The target was a gene transfer agent family protein from Pseudomonadota. Its binding site lay mainly along one helix, with the flanking loops and a neighbouring strand and loop forming the edges.

Target sequence: MSGSDTSATAVYEDLGGQRRKFQLSVGAIGELERRCNAGIGLILVRLSAHHFYAVDVLEPIRLGLVGGGLTPAEAEALMRFNVFERPLAEHIGLAARIVQASVSGVPEPGKSTTEGTSDPAAPATSPSSIPPAA

Starting design, a 93-residue minibinder: SPAEEVAELAREFAEANRAVQAALAELRRVAPRKVYERLRRKAEGGKEGFDELLEMLAERGAGVEKLRKGLRLTLKLFRQVYRQVKEEIRRAS

Predicted complex (target, then binder):
């Protein structure tokens, strides 16, 4: 099974009236963990359980924008106009998708033609069922 | 030149901000308070962000391209706020 291109950990979503790329670089994962004072697996668990600190939502989005190609100043601008003025709950899903993509990759079925997995073949490679490994 | 671009962006932002403020005054008269307060805060945050970037450029030099990129995107997003305010006025009228 061929994975998607090198964007296997990239998430695309509208923000600020435009489709934006969110991707946590390896260095950004370390920064995220420092700012959240938690390993990335615990951050994902907090998001999934809706038991999170604000940084668990905000930092994956900000760092994802930078990893997707924006400068820190541009990412901050998008956060100010589109994230800070809205309830955090509106952004939990995006934050979780960004964090999960960095850990497990982006699910293939939504983009690929389910390359050779024409059956409802088991998601035997679904490591997301073990998020609290840290 | 970088300094000329920063000056031009600042003039454009001031003009955009005057337009946003005038439109917000109209919005306040016709729209629900919650709608007005949301867009007012968005505009305030945008001005704060723009002013912060200008201050950084004054301290570090107009040549810092990644800060100028932030100014350009901030202005673009601020102009979207103007359009959002005008749309809400239309919906309320």
């Amino acid at each position: 099974m061929s994975g998607s291109d090198t964007s296997a950990t990239a998430v695309y979503e509208d923000l600020g009236g435009q489709r934006r790329k969110f991707q946590l670089s390896v260095g950004a994962i370390g920064e995220l963990e420092r700012r959240c004072n938690a390993g990335i697996g615990l951050i994902l668990v907090r998001l999934s359980a809706h038991h999170f600190y604000a940084v668990d939502v905000l930092e994956p989005i900000r760092l994802g924008l930078v990893g997707g190609g924006l400068t820190p100043a541009e990412a901050e601008a998008l956060m100010r106009f589109n994230v800070f003025e809205r309830p955090l709950a509106e952004h939990i899903g995006l934050a979780a998708r960004i964090v999960q993509a960095s850990v497990s990759g982006v699910p293939e079925p939504g983009k690929s033609t389910t390359e050779g997995t024409s059956d409802p073949a088991a998601p035997a490679t679904s490591p997301s069922s073990i998020p609290p490994a840290a | 030149s970088p300094a000329e671009e920063v000056a031009e962006l600042a003039r454009e932002f001031a003009e955009a901000n005057r337009a946003v403020q005038a439109a917000l005054a109209e919005l306040r008269r016709v729209a629900p308070r919650k709608v007005y307060e949301r867009l007012r805060r968005k505009a305030e945050g945008g001005k704060e962000g723009f002013d912060e970037l200008l201050e950084m450029l004054a301290e570090r030099g107009a040549g810092v391209e990644k800060l100028r990129k932030g100014l350009r995107l901030t202005l673009k997003l601020f102009r979207q706020v103007y359009r959002q305010v005008k749309e809400e006025i239309r919906r309320a009228s």

The binder's third helix lay against the target helix, setting L73, T74, L77, F78 and V81 on a surface formed by target E74, A77, L78 and F81. Its second helix approached target R80, F81 and R86. All structures and outcomes here were computed, with each effect inferred by comparing modelled interfaces rather than measured. Every swap was made in the binder, on the best design so far, called the incumbent.

## Variant 1: G45Q

G45Q, in the second helix, was predicted to be severely damaging. The glycine had only grazed target R80, and the glutamine brushed target R80, F84 and E85 without forming a definite interaction. It may have added bulk without a compensating bond, although such light contacts did not explain the size of the loss.

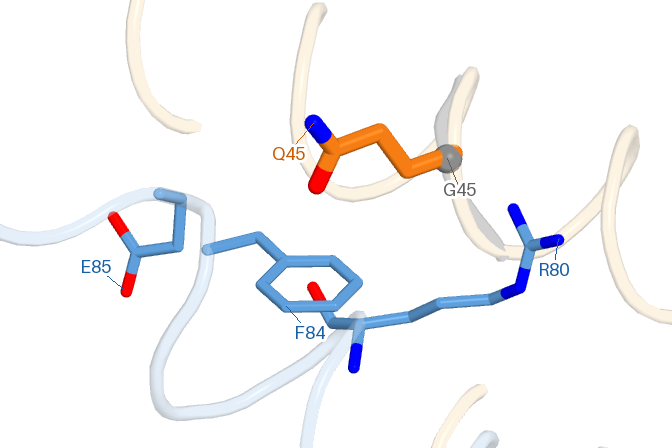
G45Q beside target R80, F84 and E85, with the old residue gray, the new one orange and the target's residues blue. In every panel, a dashed line is a polar contact in that particular model; the text follows the consensus of the predictions, so the two can differ.

## Variant 2: F78M

In the third helix, F78M was predicted to be damaging. The phenylalanine had rested against target F81, which the methionine scarcely reached. Binder E48 gained a salt bridge to target R80, while binder K42 lost its hydrogen bond to the target F81 backbone. A flexible chain was probably a poor substitute for packing between aromatic rings.

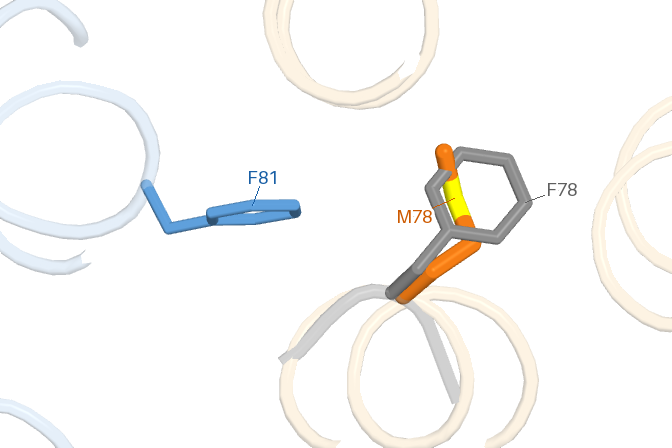
F78M near target F81, with the old binder superposed on the new pose.

## Variant 3: T74S

The prediction for T74S was that it would be highly damaging. This third-helix threonine had also packed against target F81, and with serine the binder could not be placed reliably. Serine keeps the hydroxyl but lacks the methyl group, suggesting that this small nonpolar contact mattered.

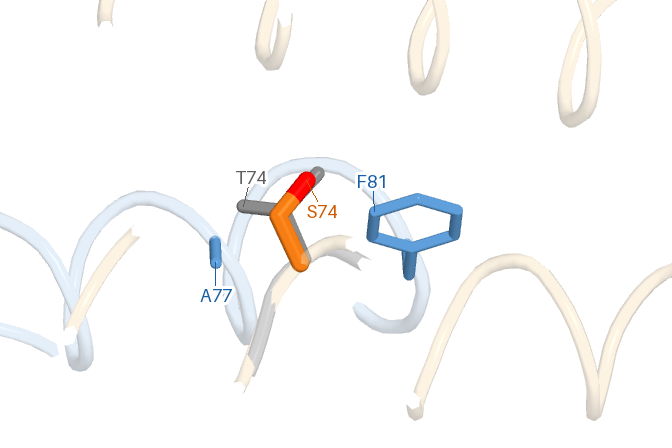
T74S overlaid on the earlier pose, near target A77 and F81.

## Variant 4: R38P

R38P was predicted to be tolerated, with essentially no change, and was not kept. The second-helix arginine had sat near the like charge of target R86. Proline made no lasting contact, and binder R41 gained a salt bridge to target E85. Any electrostatic relief may have been offset by proline's cost to the helix.

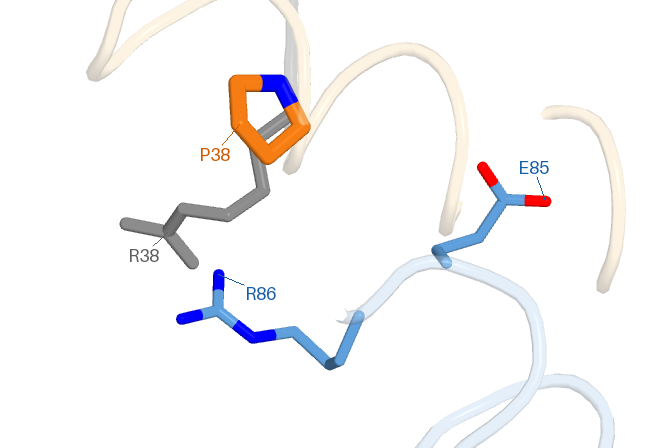
R38P with target E85 and R86.

## Variant 5: R29E

The charge reversal R29E was predicted to be neutral, so the incumbent stayed. Neither side chain at this first-helix position engaged the target consistently, which probably explains why the sign of its charge mattered so little.

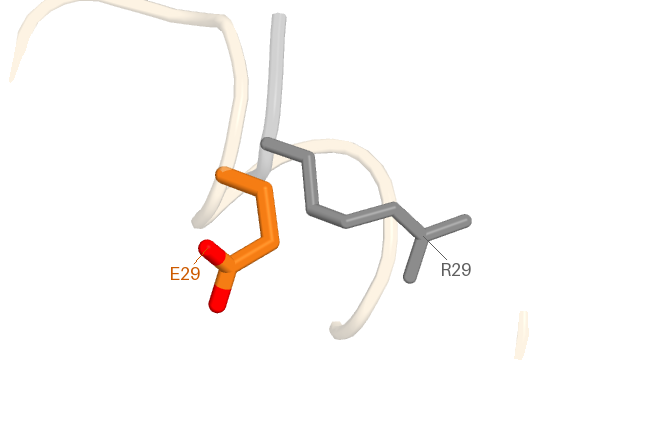
R29E, with no target residue near enough to draw.

## Variant 6: Q80H

Q80H was predicted to be strongly damaging. From the third helix, the glutamine had hydrogen-bonded to the backbone of target G16, in a loop bordering the site. The histidine variant had no dependable placement. Histidine can form hydrogen bonds too, but its stiffer ring may not have matched glutamine's reach.

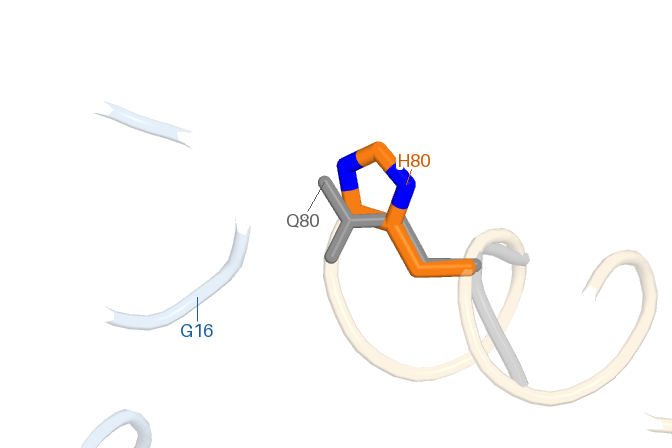
Q80H superposed on the earlier pose, beside target G16.

## Variant 7: K69Y

Earlier in the third helix, K69Y was predicted to be very damaging. The lysine had lain against target E74, offering a flexible, positive side chain to an acidic neighbour. With tyrosine the modelled complex became uncertain, perhaps because of the lost charge, the broad ring or both.

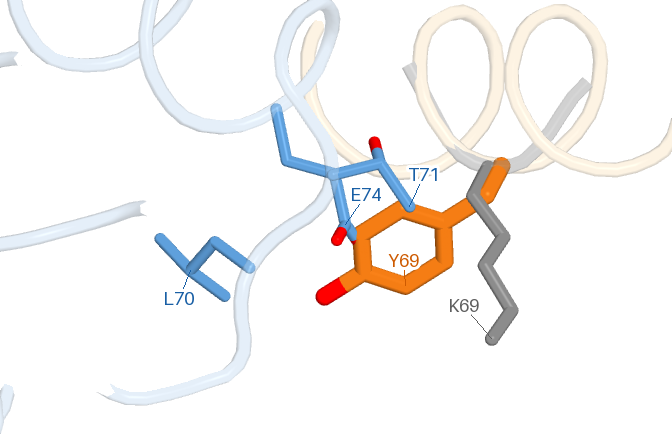
K69Y laid onto the earlier pose, with target L70, T71 and E74.

## Variant 8: E52P

E52P was predicted to be severely damaging. The glutamate had tied the second helix to target R80 through a salt bridge, and the variant found no convincing binding arrangement. Besides removing the charge, proline lacks the amide hydrogen needed for helical bonding and may have distorted the backbone.

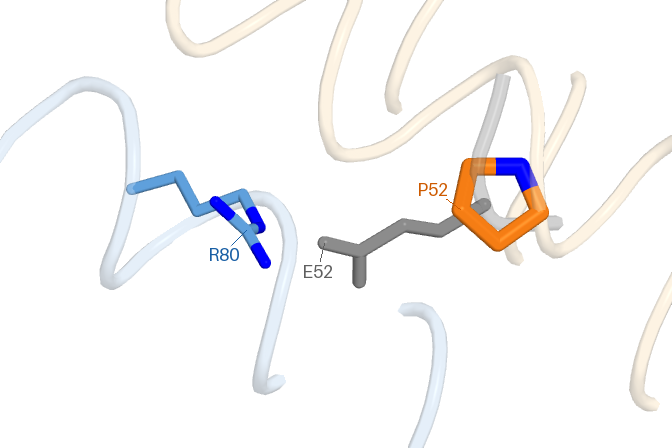
E52P opposite target R80.

## Variant 9: E52Y

At the same position, E52Y was predicted to be damaging, though less so than proline. Tyrosine gave up the salt bridge to target R80 and made no stable contact in return. Together the swaps suggested that the acid was useful in itself and that proline carried an extra structural penalty.

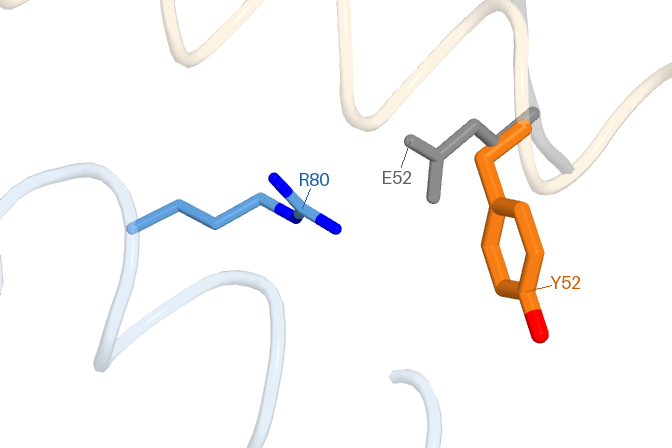
E52Y opposite target R80.

## Variant 10: K69D

K69D came out as highly damaging in the prediction. The lysine's contact with target E74 gave way to a poorly defined complex. In the original arrangement, aspartate would have put a negative charge near that glutamate, making repulsion a plausible contributor.

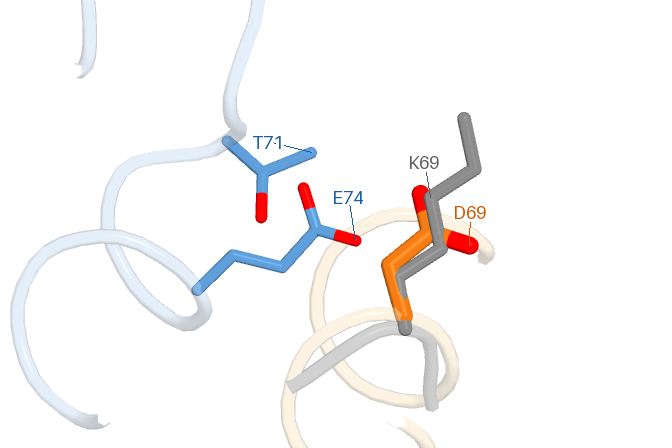
K69D near target T71 and E74.

## Variant 11: L73W

The third-helix swap L73W was predicted to be strongly damaging. Leucine had fitted against target E74 and L78, whereas the tryptophan variant could not be positioned with confidence. Both residues are hydrophobic, so the likelier problem was fitting a large indole ring between the helices.

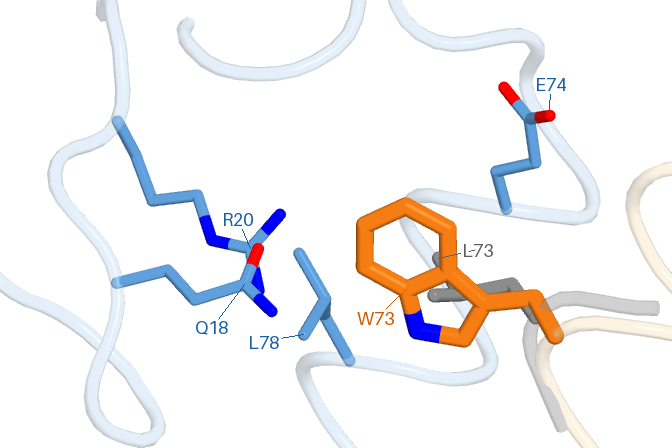
L73W among target Q18, R20, E74 and L78.

## Variant 12: K69N

K69N was predicted to be very damaging. Again, replacing the lysine beside target E74 left the binder's position unresolved. Asparagine is neither bulky nor acidic, so crowding or repulsion alone could not account for all the swaps here. The shared cause was more likely the loss of lysine's length, positive charge or both.

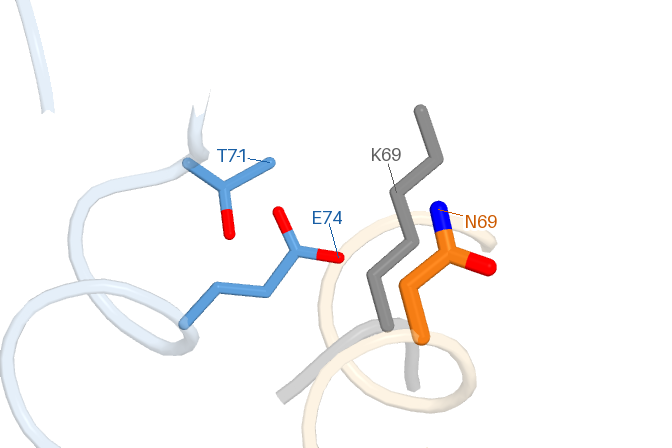
K69N near target T71 and E74.

## Variant 13: K42L

On the second helix, K42L was predicted to be severely damaging. Lysine had leaned on target F81 and hydrogen-bonded to its backbone, and no trustworthy complex emerged with leucine. A shorter, branched side chain could not supply that bond and may also have packed poorly.

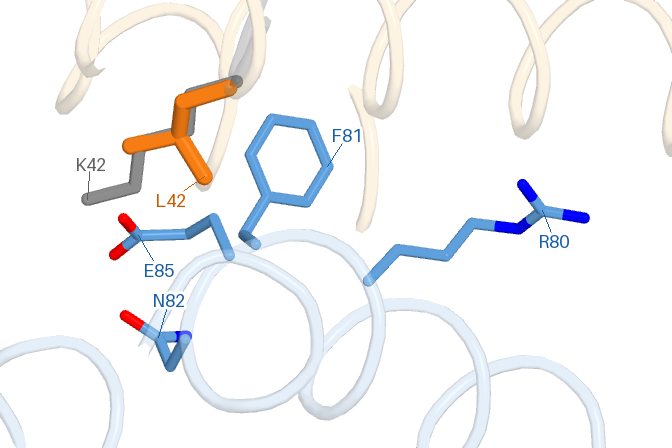
K42L overlaid on the earlier pose, with target R80, F81, N82 and E85.

## Variant 14: K66Q

K66Q was predicted to be advantageous and became the incumbent. Early in the third helix, the lysine had touched target T71 and hydrogen-bonded to it through the binder backbone. Glutamine packed against target T71 and P72 and bonded to the backbone of target A73. This engagement of the start of the target helix apparently outweighed the loss of binder K42's hydrogen bond to target F81.

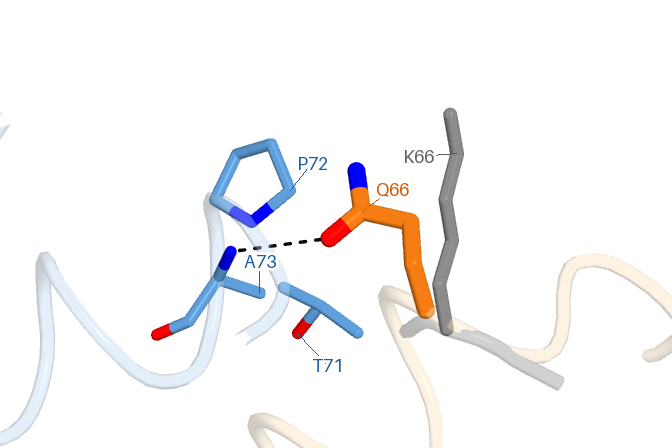
K66Q with target T71, P72 and A73.

## Variant 15: L77E

Added to the Q66 incumbent, L77E was predicted to be highly damaging. The third-helix leucine had nestled against target A77, L78 and F81. Glutamate still touched the last two and formed a salt bridge with target R20, but that pairing probably could not repay the cost of placing a charge in a hydrophobic patch.

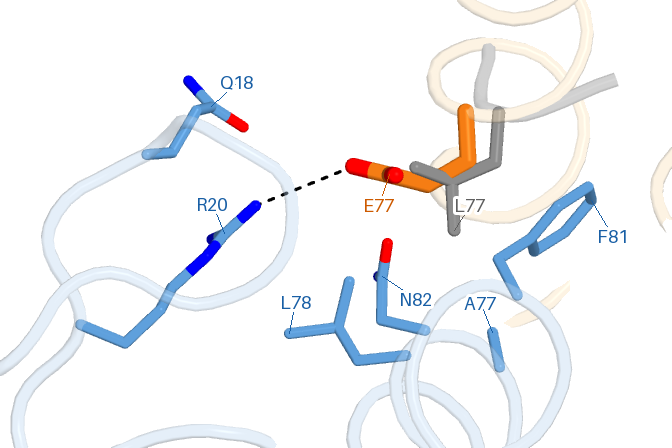
L77E among target Q18, R20, A77, L78, F81 and N82.

## Variant 16: Q66D

Q66D was predicted to be advantageous, and aspartate was carried forward in place of glutamine. It kept the hydrogen bond to the target A73 backbone, added one to target T71, and packed against both while giving up target P72. A short acid suits the beginning of a helix, where backbone amides are exposed, so a capping-like interaction was a reasonable explanation.

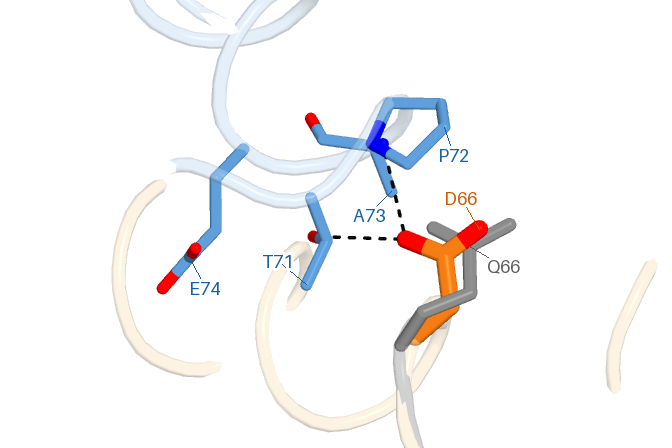
Q66D with target T71, P72, A73 and E74.

## Variant 17: T74S

Repeated on the D66 incumbent, T74S was again predicted to be strongly damaging. Where threonine had packed against target F81, serine only skimmed target A77 and F81. Binder K42 also lost its packing on that phenylalanine, although binder Q80 regained a hydrogen bond to target G16 that had lapsed in the incumbent. This strengthened the case for the threonine methyl.

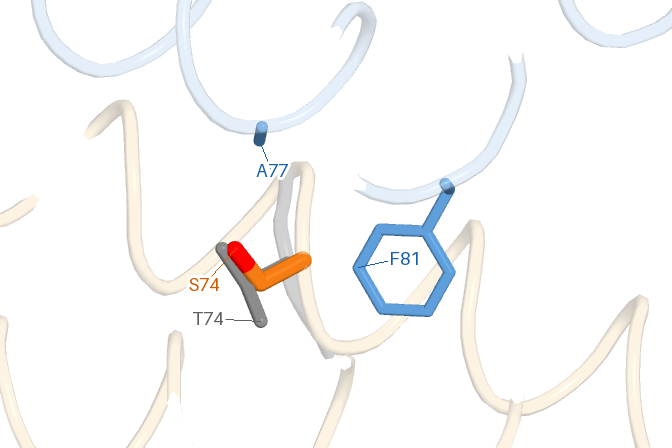
T74S near target A77 and F81.

## Variant 18: G45D

G45D was predicted to be tolerated, leaving the design about level, and was not adopted. Glycine's glancing contact with target R80 became a hydrogen bond, but through the binder backbone, with no salt bridge from the acid. Aspartate may have fitted more easily than the longer glutamine, though that had been tested on a different incumbent.

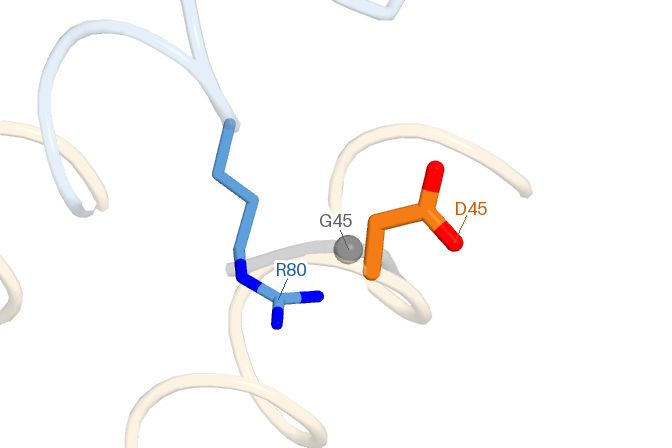
G45D beside target R80.

## Variant 19: G49Y

G49Y was predicted to be advantageous and gave a new incumbent. This second-helix glycine had hardly reached target R80. Tyrosine lay across target E76, A77 and R80 and hydrogen-bonded to the target A73 backbone, while binder Q80 recovered its bond to target G16. The ring seemed to fill unused space while bringing its hydroxyl to a polar partner.

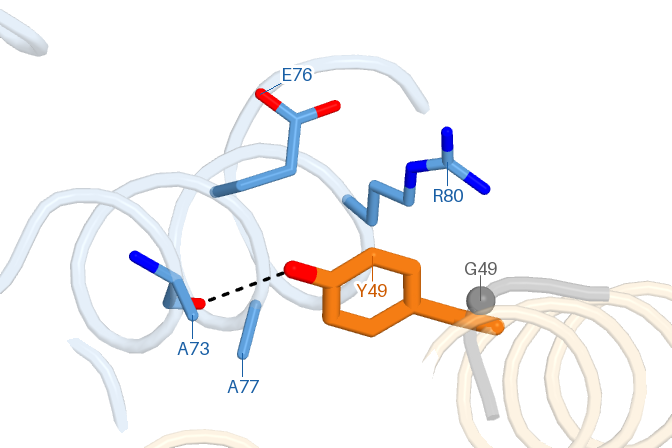
G49Y with target A73, E76, A77 and R80.

## The final design and what the target wants

The best design carried G49Y/K66D, the latter reached by way of glutamine, and was predicted to be far better than the start.

Final sequence: SPAEEVAELAREFAEANRAVQAALAELRRVAPRKVYERLRRKAEGGKEYFDELLEMLAERGAGVEDLRKGLRLTLKLFRQVYRQVKEEIRRAS

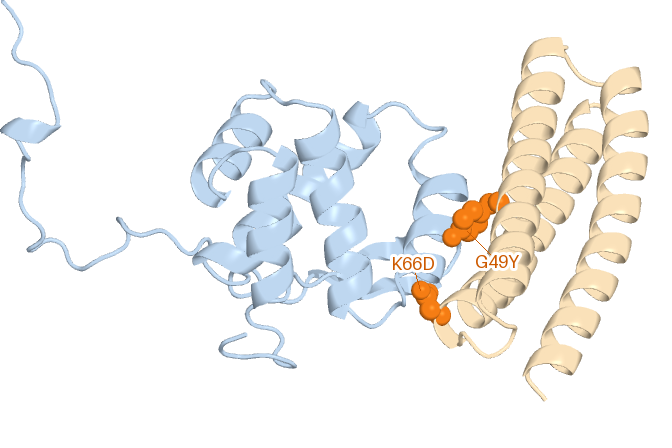
The final complex, with the target pale blue, the binder pale orange and the G49Y/K66D side chains as orange spheres.

The predictions favored a closely fitted, largely nonpolar core over target A77, L78 and F81, built from binder L73, T74, L77 and F78, with K42 alongside. Binder V81 also packed there and binder K76 bonded to target Q18, but neither was varied.

Around that core, they favored a short acid at binder position 66 for the start of the target helix, and tyrosine at 49 to cover that helix's flank. They also favored keeping lysine at 69 beside target E74, glutamate at 52 opposite target R80, and glutamine at 80 within reach of target G16.

In the binder, the predictions argued against extra bulk at 73, a negative charge at 77, trimming 74, losing the ring at 78, leucine at 42, glutamine at 45 and, especially among the swaps at 52, proline. Hydrogen bonds or salt bridges gained at the expense of core packing did not pay, whereas the favored swaps combined polar bonds with packing at the edge of the site.